# Mutating a nanobody against a bacterial antibiotic biosynthesis monooxygenase

The starting design is this nanobody: QLQLQESGPGLVKPSETLSLTCTVSGGSINLRLYSWGWIRQPPGKGLEWIGHIILGGITFYEPSLENRVTISVDTSKNQFSLKLSSVTAADTAVYYCARRAPYIDEEHRGQGTLVTVSS

Its target is a bacterial antibiotic biosynthesis monooxygenase, or one domain of it: MQALIVVATIVAKAGAEQQVEHALQKLIAPTRMEAGCIQYVLHRDLDQPGVFVFIETWQSRELHAQHMQSAHLAEYGRSVSGLVESWDVKLLNSLA

Predicted complex (target, then binder):
């Protein structure tokens, strides 16, 4: 069974970069404890300090879906209310 | 502008199935970025979450309703739906369809439609 690759991008509003980064960092430990989480790594864009990227590996779409319903993700969403400019999530199959 | 509009019968007899459709305009149903679902408000009570559907067709339902509820999506019609079976008077409520953006705690809700369960 091929692992699921997820790329999530979060762009903080100007002036909220540190608050959003702090909130995203709080996701890391509880997410890594979830069933099916193989990799969960937060990155910051080299040129745009408010652009953050999670690169994730999950055992399945269903286990990633459980992550999307998790209490820690919901708490993250509340803590950054009004602070995020945009976001995107891509779910990927590896081709090579 | 994204708009969500509920439609369906306003009167349903006890023991029958309540069936509602949410038509989305001003944007596409994007299950990758958003969850799409239903909430209701019974008379004199607060809002109650019914359930939602996300990417992969995966659904989450309020535990007390999960044996009676089905949420589905028709992306070709840009619609999603609610079926709630075996209704009683306790299911009388204003029903809202909604889109949620989990990464920013944002909700976009329709105007709501009253469904009365009555003989």
């Amino acid at each position: 069974m091929q692992a699921l690759i997820v790329v999530a991008t979060i762009v903080a509003k100007a002036g909220a970069e540190q608050q959003v980064e702090h909130a995203l960092q709080k996701l890391i430990a509880p997410t890594r404890m979830e069933a099916g989480c193989i990799q969960y790594v937060l990155h910051r864009d080299l040129d745009q300090p408010g652009v953050f990227v999670f690169i994730e590996t999950w055992q399945s779409r269903e286990l990633h879906a459980q992550h999307m319903q998790s209490a820690h993700l919901a708490e993250y969403g509340r803590s950054v209310s009004g602070l995020v400019e945009s976001w995107d999530v891509k779910l990927l199959n590896s081709l090579a | 502008q994204l708009q969500l509009q509920e439609s369906g019968p306003g009167l349903v007899k006890p023991s029958e199935t309540l069936s509602l459709t949410c038509t989305v305009s001003g944007g596409s149903i994007n299950l990758r970025l958003y969850s799409w679902g239903w909430i209701r408000q019974p008379p004199g009570k607060g809002l109650e979450w019914i359930g939602h559907i996300i990417l992969g067709g995966i659904t989450f339902y309020e535990p007390s309703l999960e044996n009676r509820v089905t949420i589905s999506v028709d992306t070709s019609k840009n619609q999603f739906s609610l079926k709630l079976s075996s209704v009683t008077a306790a299911d009388t409520a204003v029903y809202y369809c909604a889109r949620r953006a989990p990464y920013i705690d944002e909700e976009h809700r329709g105007q709501g439609t009253l469904v009365t369960v009555s003989s």

Residues are numbered sequentially along each chain, not by an antibody scheme. The binder's CDR1 loop lies against a target strand, where binder R32 forms a salt bridge with target D88. CDR2 covers the helical stretch bearing target E62, A65 and Q69, while CDR3 reaches between helix and strand around target W87. Every structure and binding outcome here is computed rather than measured.

1. The first candidate is F60S+Y103I. Binder F60 rests on target A65 and Q69, and binder Y103 on target M68, L73, W87 and V89. If these mutations were made, predicted binding would be about the same, so the starting design stays. S60 hydrogen-bonds to target Q69 as binder H52 stops doing so, and I103 meets target L73, Y76 and W87. Gains and losses may cancel.

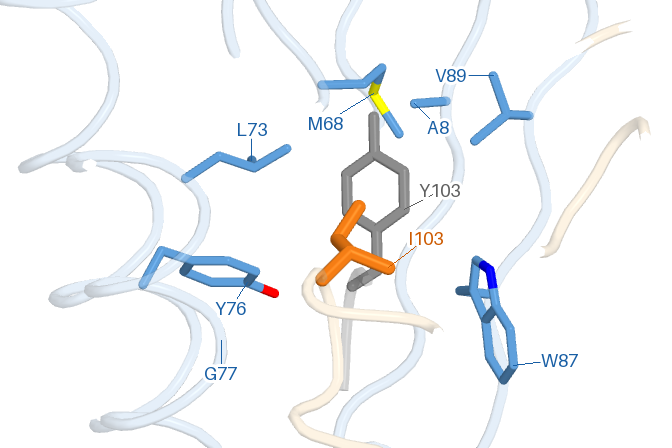
Y103I is shown near target M68, L73, Y76 and W87, with the old side chain gray, the new one orange and target residues blue. These views use one predicted model apiece and draw its polar contacts as dashes; a bond that most other predictions lack is treated as absent in the text.

2. L33W+F60S pairs the same serine with a larger residue at binder L33, which touches target W87, D88 and V89. The variant is predicted to lower affinity. It cannot be placed reliably, so contacts offer no explanation, though tryptophan may crowd the strand.

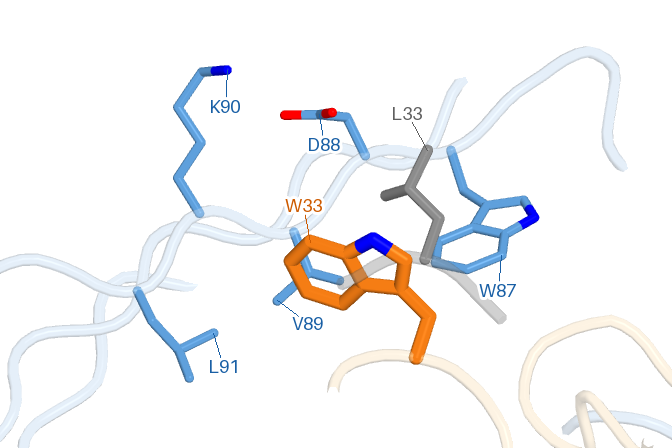
L33W is shown beside target W87, D88 and V89.

3. L55V shortens a CDR2 side chain that leans on target L91. When it is modeled, the complex is stabilized, and this becomes the best design so far. V55 only grazes target R61 and L91, and binder L33 leaves target W87, so the contacts do not explain the gain.

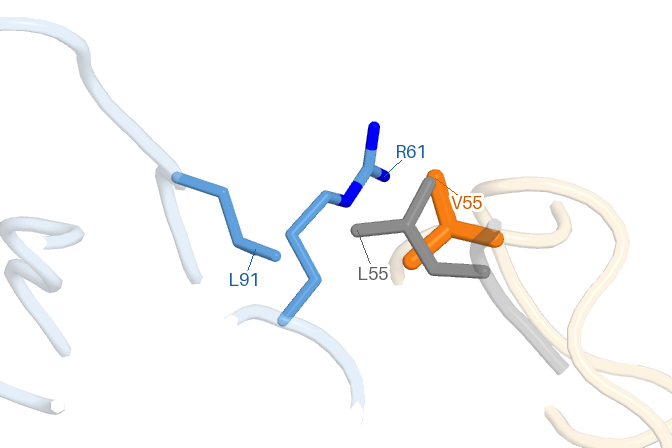
L55V is shown with target R61 and L91.

4. Y34N+I58T puts smaller polar residues at binder Y34, which touches target W87, and binder I58, which touches target R61 and A65. With both, binding is expected to be severely compromised. No dependable pose emerges. Lost nonpolar surface at either position could be responsible.

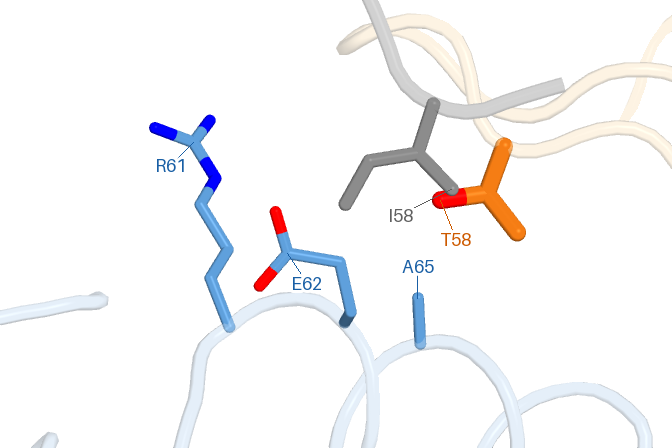
I58T is shown with target R61, E62 and A65.

5. I104F introduces an aromatic ring where binder I104 nestles against target V84 and W87. The prediction marks it as strongly affinity-lowering. The binder's placement becomes uncertain, perhaps because a broad, rigid ring does not fit this spot.

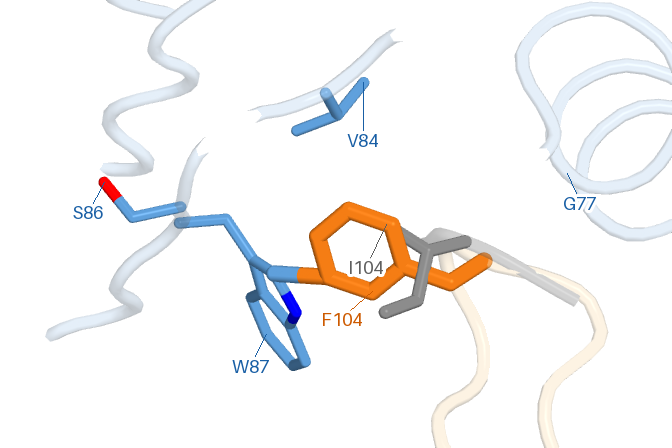
I104F is shown near target V84, S86 and W87.

6. H52G+V55H changes binder H52, which hydrogen-bonds to target Q69, and binder V55, which skims target R61 and L91. The modeled complex is stabilized, and both mutations are carried forward. G52 makes no lasting contact, but H55 hydrogen-bonds to target R61 and H64 and lies against A65 and L91. Binder I54 shifts from target A65 to M68. The new bonds may help, as may the room glycine leaves, but their effects cannot be separated.

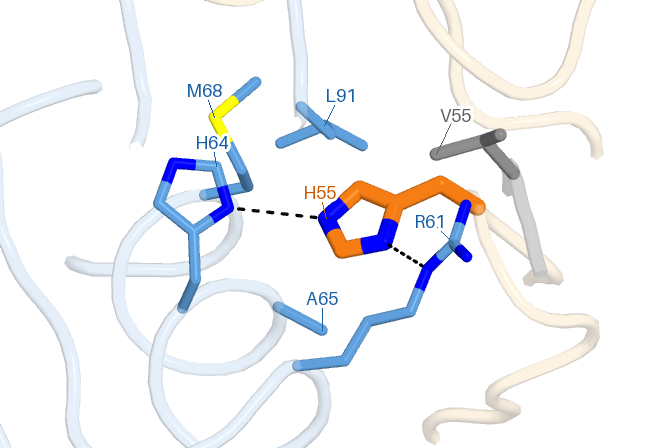
V55H is shown among target R61, H64, A65 and L91.

7. H55L replaces the histidine bonded to target R61 and H64 with the original leucine. If it were made, predicted binding would suffer. L55 touches target V89 and L91, while binder R32 and L33 lose their packing against target V89. A new backbone bond from binder G56 to target R61 apparently does not make up for these losses and the missing histidine bonds.

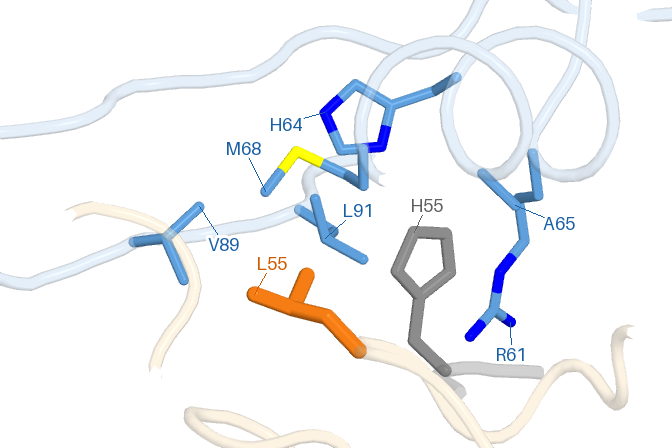
H55L is shown with target R61, H64, V89 and L91.

8. I54S+D105Q alters binder I54, which sits on target M68, and binder D105, which sits on target G77 and R78. This variant is computed to be affinity-lowering. S54 merely brushes target A65, and Q105 keeps the aspartate's neighbors. Lost hydrophobic contact at position 54 is a plausible cause, though it is not isolated.

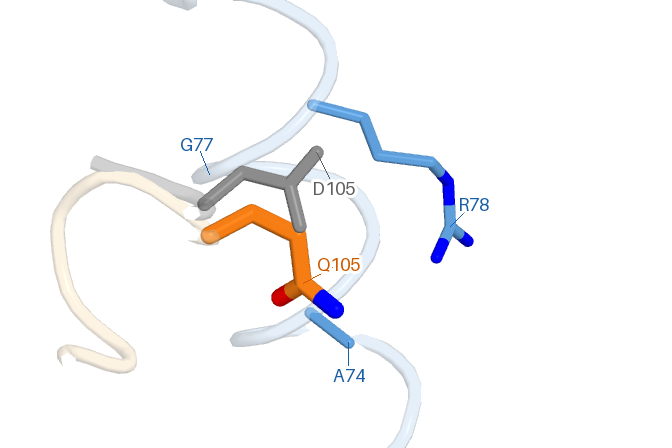
D105Q is shown beside target A74, G77 and R78.

9. H55L+D105G again replaces the histidine bonded to target R61 and H64, and removes the side chain lying on target G77 and R78. When the pair is modeled, the complex is stabilized, and both enter the best design so far. L55 touches target V89, binder G56 bonds to target R61, and G105 lightly meets target G77 and S81. Only D105G distinguishes this from candidate 7, so it earns the credit in this background. Glycine may let CDR3 settle more easily against the helix.

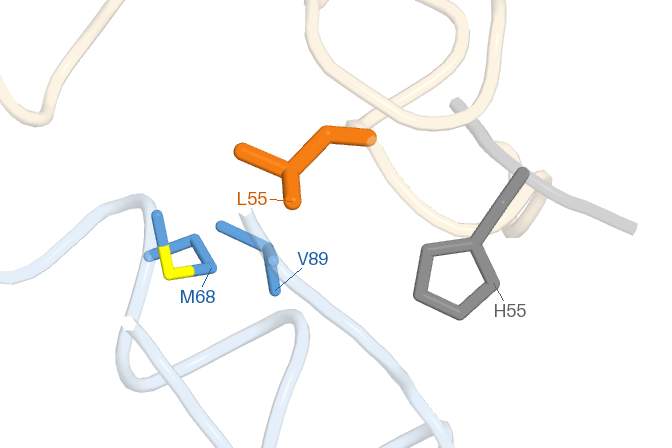
H55L is shown with target M68 and V89, the old binder laid onto the new pose.

10. I58S+G105D shrinks binder I58, which spans target R61, E62 and A65, and restores aspartate where glycine skims target G77 and S81. Predicted binding is greatly weakened. S58 scarcely reaches its former partners, and D105 meets target R78. Candidate 7 already argues against this aspartate, and thinner packing on the helix may add to the cost.

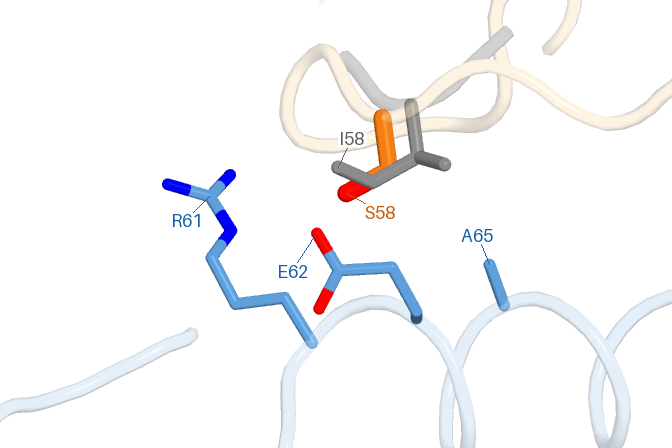
I58S is shown against target R61, E62 and A65.

11. I104T makes the binder residue against target V84 and W87 smaller and more polar. The variant is predicted to lower affinity sharply. T104 keeps both neighbors, although binder I54 loses target M68 and binder I58 loses target E62. A hydroxyl probably suits this nonpolar patch poorly, even with the same partners.

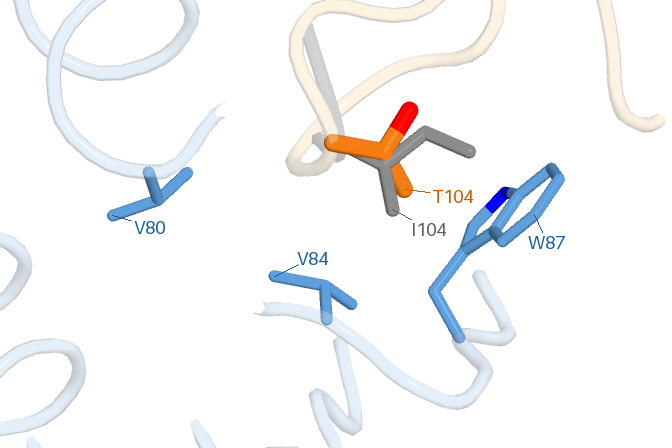
I104T is shown with target V80, V84 and W87.

12. L33V trims binder L33, which now touches target D88. In the model, the complex is greatly destabilized. V33 contacts target W87 instead. Branching close to the backbone may fit the strand less well, but this small shift hardly explains so large a loss.

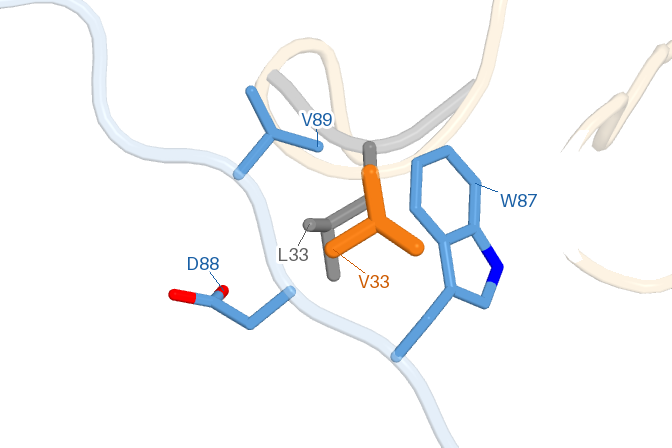
L33V is shown along target W87, D88 and V89.

13. Y34W+I58P changes binder Y34, on target W87, and binder I58, on target R61, E62 and A65. If both were made, binding would be expected to fall steeply. No trustworthy pose results. Tryptophan may be too bulky, or proline may distort CDR2.

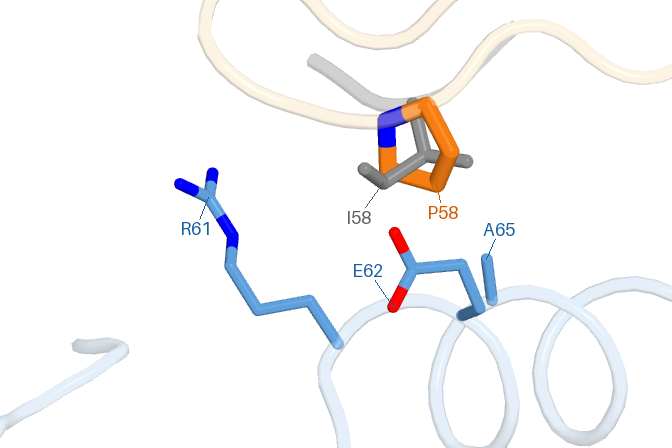
I58P is shown with target R61, E62 and A65, the variant laid onto the earlier design's pose.

14. L33I+L55Y replaces the binder leucines that touch target D88 and V89, respectively. The computation classes it as strongly affinity-lowering. I33 meets target W87 and V89, Y55 meets target H64 and L91, and binder G56 loses its bond to target R61. Isoleucine branches like the valine of candidate 12, and tyrosine may displace CDR2, so either could contribute.

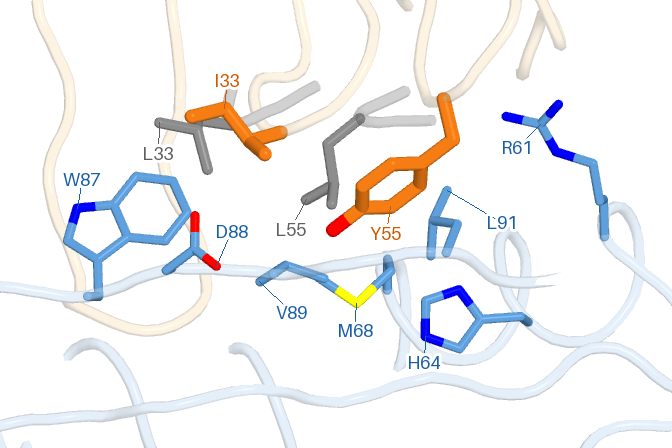
L33I+L55Y is shown with target H64, W87, D88, V89 and L91.

15. I54Y+I104M changes binder I54, which covers target A65, M68 and Q69, and binder I104, on target V84 and W87. When it is modeled, the complex is destabilized. Y54 retains only target Q69, now with a hydrogen bond, and binder L55 leaves target V89. M104 keeps both partners, which points tentatively to CDR2 as the source of the loss.

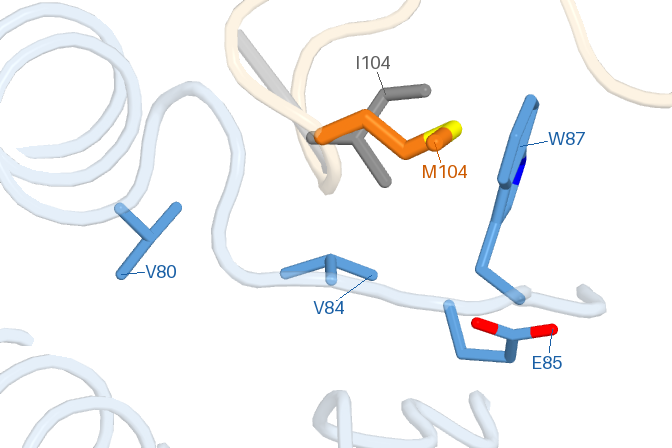
I104M is shown near target V80, V84 and W87.

16. P102H+I104M combines that methionine, at the site facing target V84 and W87, with a change to binder P102, which touches target M68. Binding is predicted to improve, and both mutations are kept. H102 stays against target M68 and hydrogen-bonds to its backbone, M104 holds the isoleucine's contacts, and the backbone of binder G105 bonds to target S81. The added bonds may explain the gain, but neither mutation is tested alone.

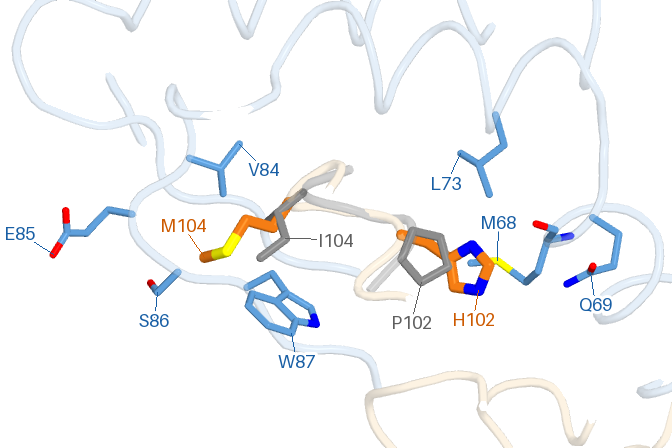
P102H+I104M is shown with target M68, L73, V84 and W87.

17. G105F adds a large ring to the binder glycine whose backbone bonds to target S81. The variant is predicted to lower affinity greatly, and its pose is unresolved. The loop probably needs glycine's small size or flexibility here.

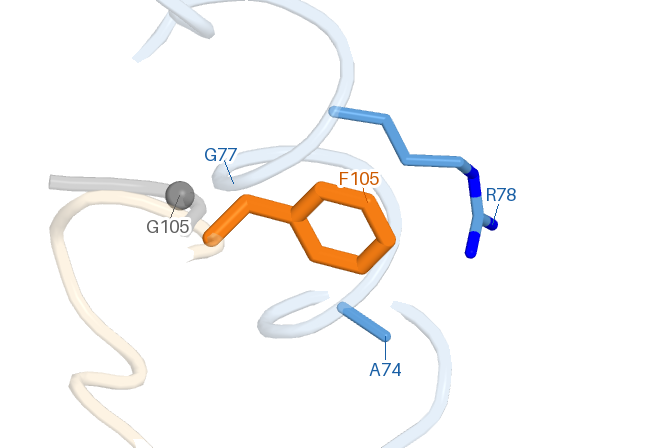
G105F is shown beside target A74, G77 and R78.

The best design overall is candidate 16, carrying H52G+P102H+I104M+D105G, with position 55 back at leucine. Its interface is confidently modeled, and its predicted binding is far better than the starting design's.

Its sequence is: QLQLQESGPGLVKPSETLSLTCTVSGGSINLRLYSWGWIRQPPGKGLEWIGGIILGGITFYEPSLENRVTISVDTSKNQFSLKLSSVTAADTAVYYCARRAHYMGEEHRGQGTLVTVSS

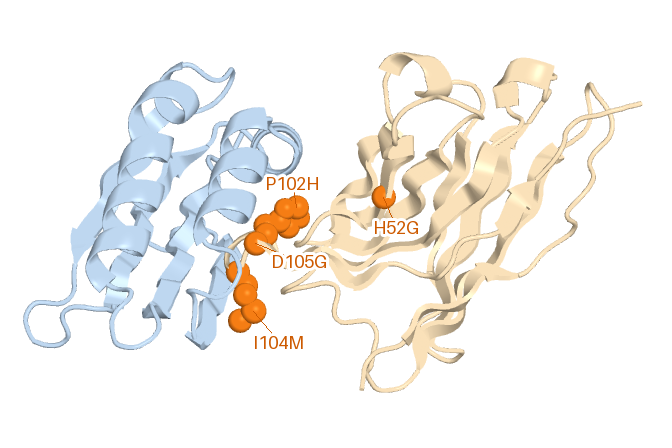
The whole final complex is shown with the target pale blue, the binder pale orange and side chains that differ from the start as orange spheres.

Against this target, the predictions favor a hydrophobic cluster around target W87, supplied by binder Y34, A101, Y103 and M104. Position 104 suits a nonpolar, nonaromatic side chain, isoleucine or methionine, while position 103 accepts isoleucine, at least alongside F60S. Along the strand, leucine is preferred at binder position 33, and binder R32 keeps its salt bridge to target D88, though no candidate tests it.

On the helical face, they favor isoleucine at binder positions 54 and 58, covering target R61, E62, A65, M68 and Q69, and glycine at 105. Hydrogen bonds from binder W49, G56, H102 and G105 reach target Q69, R61, M68 and S81, respectively. Whether valine, histidine or leucine serves at binder position 55 appears to depend on the accompanying mutations.

The predictions most clearly disfavor phenylalanine or threonine at binder position 104, phenylalanine or aspartate at 105, and valine at 33. On the weaker evidence of paired mutations, they also discourage replacing binder Y34, I54 or I58, or placing tryptophan or isoleucine at 33 or tyrosine at 55.